Student: The target is a leucine-rich repeat protein from Perkinsela sp. CCAP 1560/4.

Target sequence: MVVDGLPATMKDLRLSNNQFIGEISLESLPERLQYLDIANNQLSGAICLTSLPPALIQLFLEGNHFEGSLDLTQLPTTLQSIQLCDNIFSGTIDLGHLPPTVSHLSASNNNLSGTLRVPPSVQFTREGNTKLTLEFMPEKELF

Starting minibinder: MEREFEFERYGGIVVVRRGDTVIVLELGDDGSLTLTLYSAEEGEAEDAFELIAELYRAAEEALRQ

Predicted complex (target, then binder):
């Protein structure tokens, strides 16, 4: 679904703390969008993160009913913070291709699984994913 | 269509209301736009984006006059 008519100059879009339902596509958002907050609604279905606006800095998706797997390998190089907690995302995730700008990633209270290596520059939260294990990197492997 | 918009302007901030839906538009010095939506009712996300576009067009048209 293409969302035409949103202003091309839109930098910050805040839809949080409403009661929206159904699926959403982030594919056709304005190219200059830097901040998107759709947290704390009742949004559902899968969500694609591989076609985000190229200027995006912060993405807040927490507190919905989003499901399915996450592809975090094609995030915009401007992204600093991404909040995915309190959803029903599942499967494994790969943090090996995060842009160097990403400093915060929250994924707590989902259904994620598998073994995960977290880059040292990222504050990552994963509490409440009972099948998710962090692989600790000993200091000698960093050299 | 009998749709009425209520507009209030406070410098670079425009508040647009229709029924239980309110949008707040903030125009930055660089021409950028911040949009915040408040709605008391449940609705499809797709309809929310369409509503935002409709209210923005109405606000833009009113401000040109």

Tutor: All structures and binding outcomes here are computed, not measured.

Student: What do the binder mutations L37E and E44S do?

Tutor: They are predicted to weaken binding greatly. Leu37, on strand 4, lay against the target's Leu15 and Phe20, and loop residue Glu44 against its Ile21. No reliable binding mode emerges, perhaps because that nonpolar patch rejects a charge.

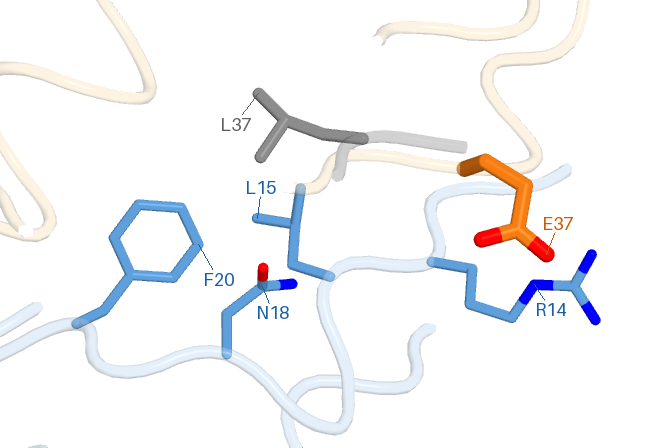
L37E near target Leu15 and Phe20, with the old side chain gray, the new orange and target residues blue. Only one of the repeated predictions is pictured each time, with dashes for its possible hydrogen bonds; a bond that most other predictions lack is treated as absent in the text.

Student: What about G43Y with Y56F?

Tutor: This variant scores level with the starting design. Tyr43 keeps the loop's backbone hydrogen bond to target Ile21 and reaches target Phe20. On helix 1, Phe56 meets target Pro7 as tyrosine did, so the hydroxyl seems dispensable.

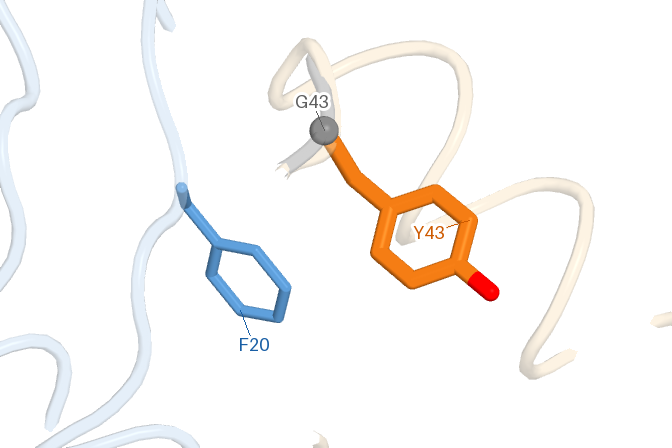
G43Y beside target Phe20.

Student: And T34S with L37F?

Tutor: The pair is predicted to be tolerated, without gain. Ser34 still touches target Asp12, while Phe37, hydrophobic like leucine, preserves the contacts with target Leu15 and Phe20.

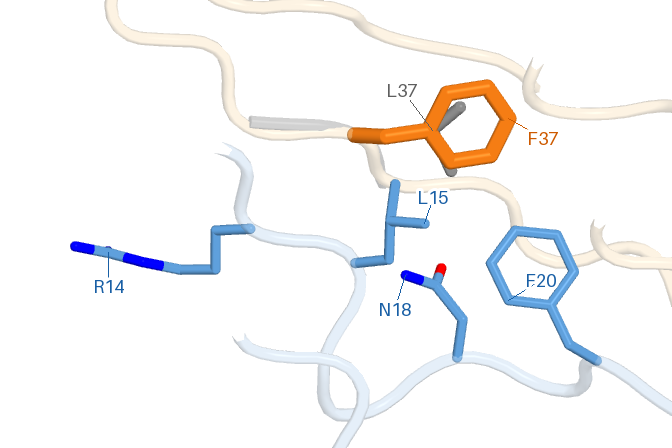
L37F near target Leu15 and Phe20.

Student: How do Y38W and E42D fare?

Tutor: They are expected to reduce affinity. Strand position 38 only grazes target Asn18 either way. In the loop, the shorter Asp42 trades target Ile21 for Gln19, possibly giving up useful nonpolar contact.

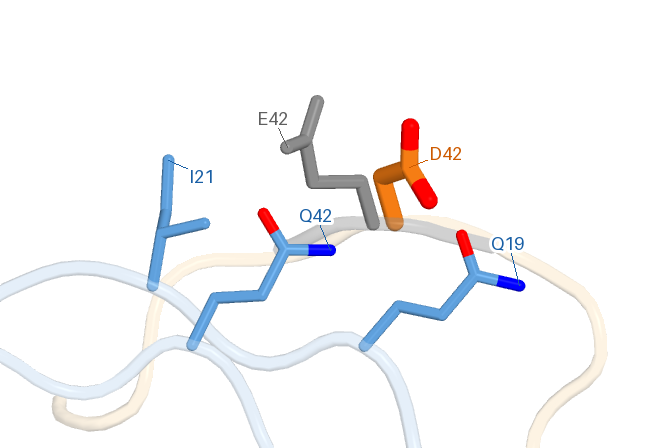
E42D with target Gln19 and Ile21.

Student: Suppose we try E42L and G43P.

Tutor: That variant is predicted to bind more weakly. Leu42 loses target Ile21, and Pro43 loses the backbone hydrogen bond to it. Proline has no amide hydrogen and restricts the backbone, which may ill suit this loop.

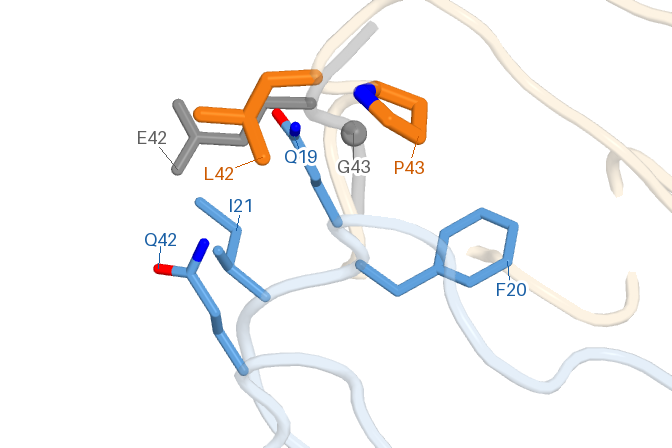
G43P and E42L near target Gln19, Phe20 and Ile21.

Student: What happens with L33W and T36E?

Tutor: Together they are predicted to be damaging. On strand 4, Trp33 keeps target Pro7 but loses Met10, perhaps being too bulky to fit there. Glu36 rests against target Arg14, as threonine did.

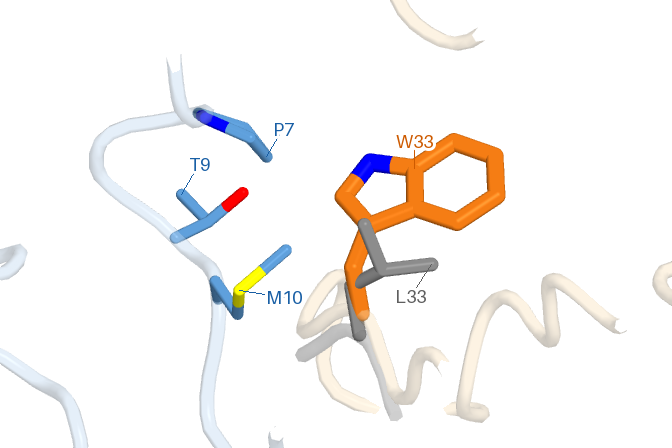
L33W beside target Pro7 and Met10.

Student: And E44D plus E46A?

Tutor: Predicted affinity is essentially unchanged. Asp44 only brushes target Ile21, and Ala46, on helix 1, gives up target Met1, so both glutamate contacts look expendable.

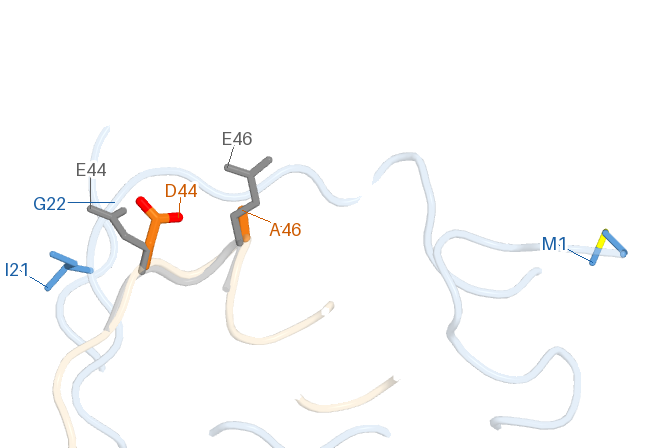
E44D and E46A near target Met1 and Ile21.

Student: How about T36V with I52T?

Tutor: This scores below the current lead, still the starting design. Val36 stays against target Arg14, but helix position 52 loses target Leu6 and Leu15, and the binder shifts. Threonine is probably too small and polar for those leucines.

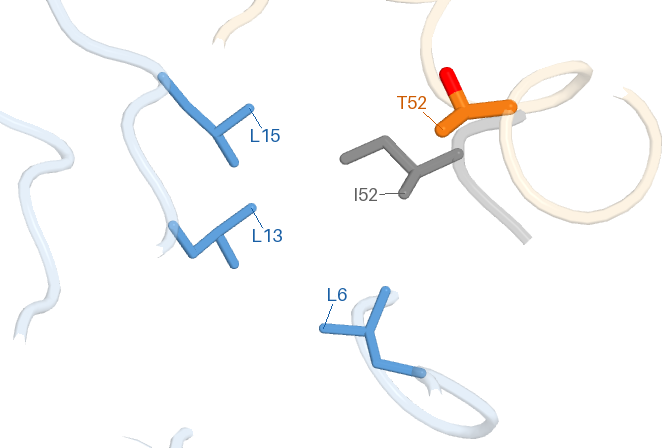
I52T with target Leu6 and Leu15.

Student: What do L37D and A45V do?

Tutor: They are expected to reduce affinity sharply, leaving no dependable pose. Ala45, on helix 1, had touched target Ile24 and hydrogen-bonded to Ile21. I suspect Asp37 more, since it brings charge to the target's Leu15 and Phe20, but the effects aren't separated.

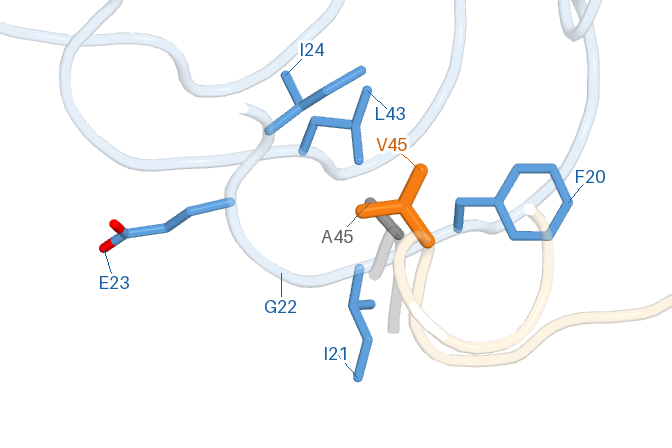
A45V near target Phe20, Ile21 and Ile24.

Student: What about L33V and E46F?

Tutor: Binding is predicted to weaken. Val33 still touches target Pro7 and Met10 but drops the backbone hydrogen bond to Asp12, which may loosen the strand pairing. Phe46 loses target Met1 and finds no lasting partner.

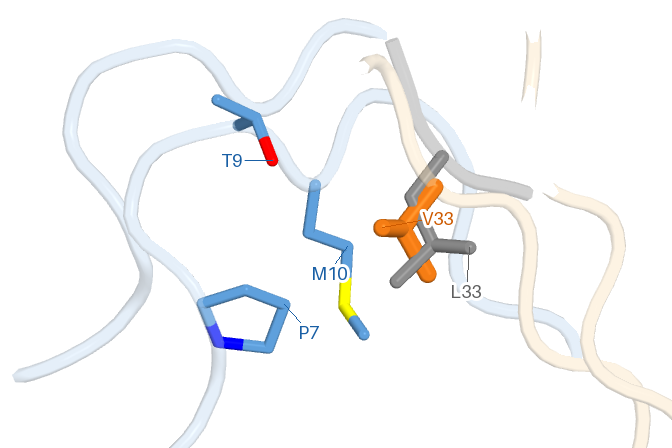
L33V beside target Pro7 and Met10.

Student: And T36E with L37I?

Tutor: The variant scores below the current lead. Glu36 forms a salt bridge with target Arg14, and Ile37 keeps leucine's contacts. However, the binder's loop loses hydrogen bonds to target Gln19 and Ile21, which may outweigh the new charge pair.

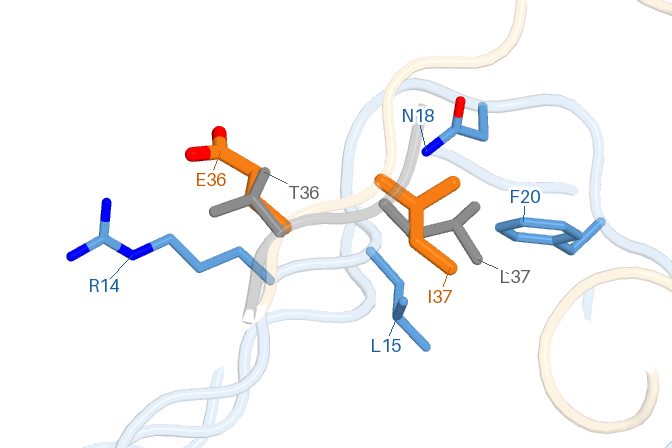
L37I and T36E with target Arg14, Leu15 and Phe20.

Student: How do L35I and A45I fare?

Tutor: They are predicted to strengthen binding, and this variant becomes the current lead. On strand 4, Ile35 adds target Pro7 to leucine's Met10 and Leu13 contacts. Ile45 now meets target Phe20 where alanine met Ile24. Fuller hydrophobic packing plausibly helps, though neither mutation can be credited alone.

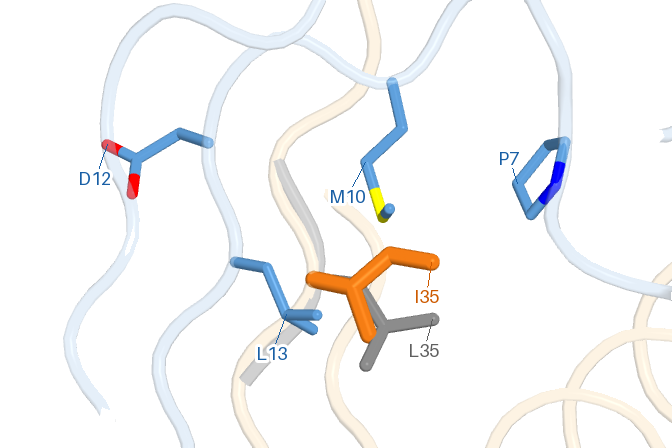
L35I among target Pro7, Met10 and Leu13.

Student: What if we add T36E and A48L?

Tutor: That is predicted to be damaging. Glu36 stays beside target Arg14. On the helix, Leu48 touches target Leu15 as well as Phe20, but binder Phe49 loses Leu15 and Ile35 loses target Pro7. The larger side chain may crowd its neighbors.

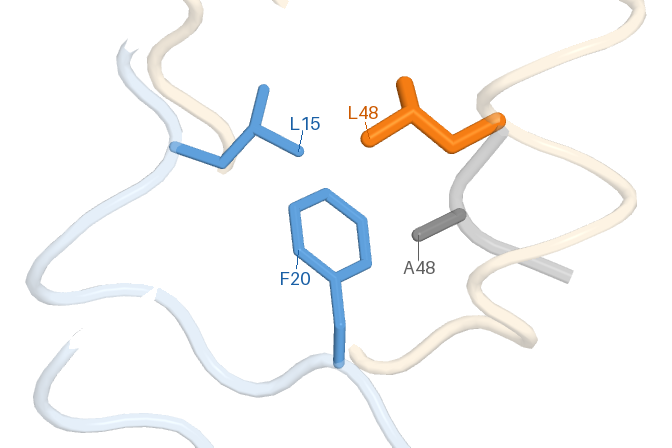
A48L beside target Leu15 and Phe20.

Student: And I35V with E46Q?

Tutor: These are predicted to be tolerated, but aren't kept. Val35 retains target Met10 and Leu13 while losing Pro7, and Gln46 gives up target Ile21. Neither lost contact appears essential.

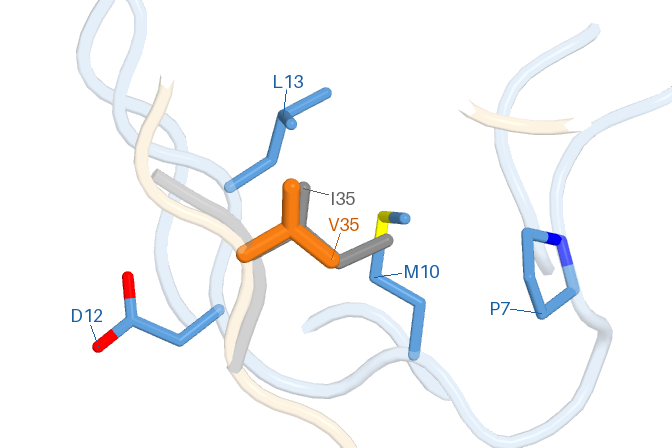
I35V with target Pro7, Met10 and Leu13.

Student: What do E42R and G43M do?

Tutor: They are expected to enhance affinity, and both join the current lead. Glu42 and Gly43 had made little contact in the previous lead. Arg42 now lies along target Ile21 and hydrogen-bonds to the target's Gln42, while Met43 meets target Phe20 and restores the backbone bond to Ile21. Together they seem to anchor the loop.

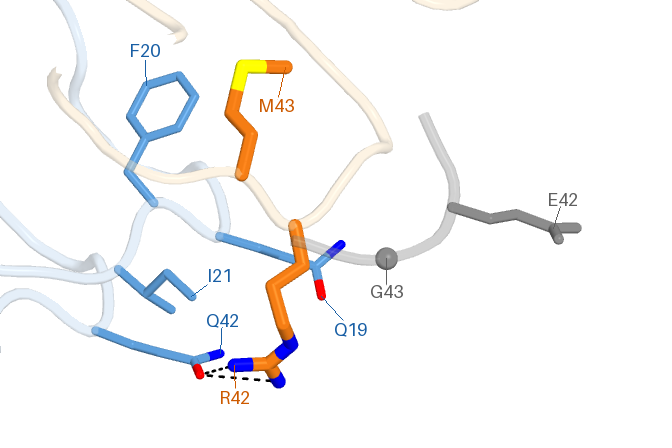
G43M and E42R near target Phe20, Ile21 and Gln42, with the old binder overlaid on the new pose.

Student: How about T34S with L37E?

Tutor: This scores far below the current lead. Ser34 keeps target Asp12 but loses Arg14. Glu37 loses target Phe20 and the hydrogen bonds to Arg14 and Asn18. Since T34S appeared in a tolerated variant, glutamate is the likelier cause.

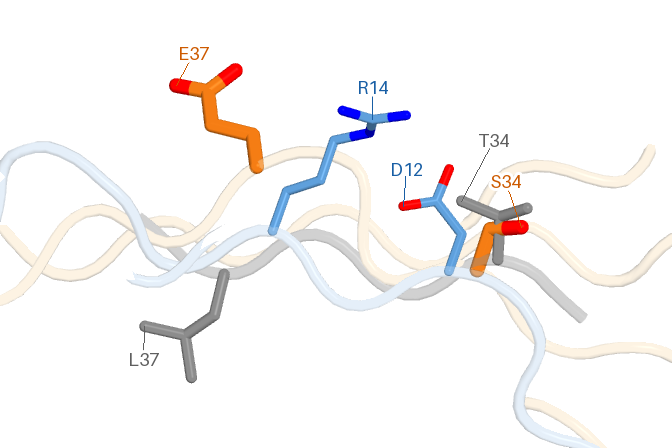
L37E and T34S with target Asp12 and Arg14, with the old binder overlaid on the new pose.

Student: And L37E with Y38R?

Tutor: The variant is predicted to bind much more weakly. Glu37 holds target Asn18 but abandons Phe20 and the backbone bond to Arg14. Arg38 makes no stable contact, where tyrosine had little. Again, the charge seems unwelcome at position 37.

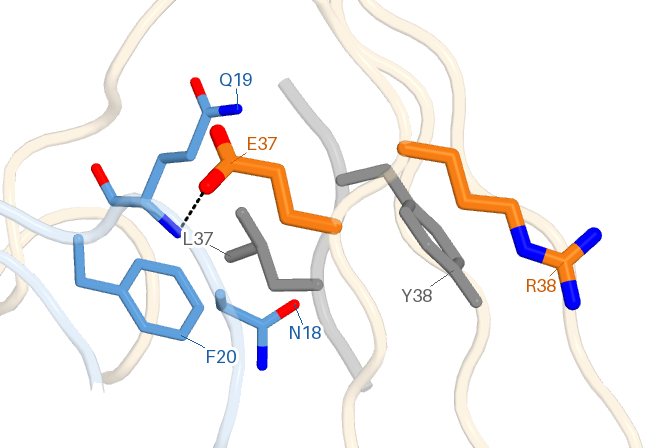
L37E and Y38R near target Asn18 and Phe20, with the old binder overlaid on the new pose.

Student: What about L37Q and A53L?

Tutor: They are predicted to be severely damaging, and the contacts don't show why. Gln37 keeps the hydrogen bonds and touches target Leu15 and Phe20, while Leu53, on the helix, meets target Gly5 as alanine did. Burying a polar amide may be costly.

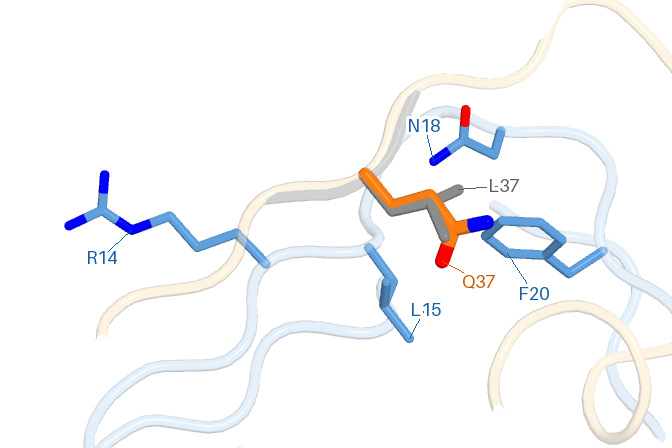
L37Q beside target Leu15 and Phe20.

Student: And T36E with A53I?

Tutor: No real change in affinity is predicted, so the current lead stands. Glu36 remains against target Arg14. Ile53 reaches target Leu6 as well as Gly5, but binder Ile52 loses Leu6, perhaps an even trade.

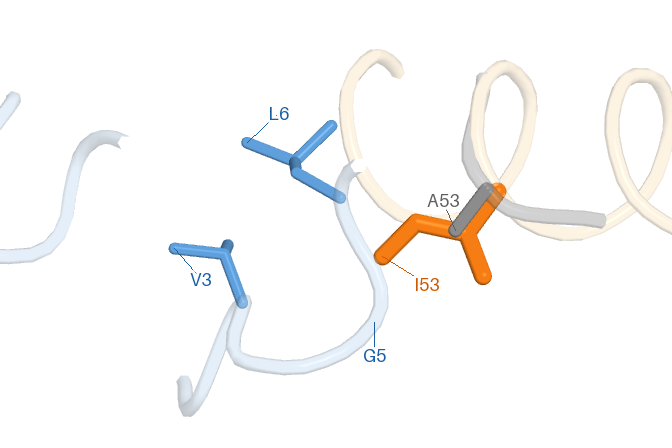
A53I near target Gly5 and Leu6.

Student: Which design comes out best?

Tutor: The one carrying L35I, E42R, G43M and A45I, which is predicted to bind far more tightly than the start, with a confidently modelled interface.

Final sequence: MEREFEFERYGGIVVVRRGDTVIVLELGDDGSLTITLYSAERMEIEDAFELIAELYRAAEEALRQ

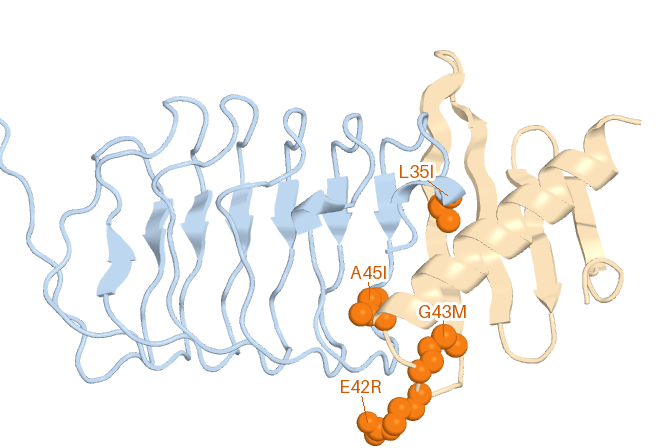
The final complex, with the target pale blue, the binder pale orange and the changed side chains as orange spheres.

Student: So what does this target want from a binder?

Tutor: The predictions favor a strand whose backbone pairs with the target between Thr9 and Arg14, with hydrophobic side chains alongside: leucine at binder position 33, isoleucine or valine at 35, and leucine or phenylalanine at 37. In the loop, they favor Arg42 together with Met43, keeping the backbone bond to target Ile21. On the helix, they favor Ile45, a small Ala48, Phe49 and Ile52, covering the target's Phe20, Ile24, Leu15 and Leu6. Positions 44, 46 and 56 look more forgiving.

Above all, they argue against charged or polar residues at 37, as every such variant scores far lower. Pro43, Trp33, Val33, Leu48 and Thr52 also look risky, though each was tried only beside another mutation. No variant placing Glu36 opposite target Arg14 is predicted to gain, so hydrophobic fit and backbone pairing appear to matter more than that charge pair.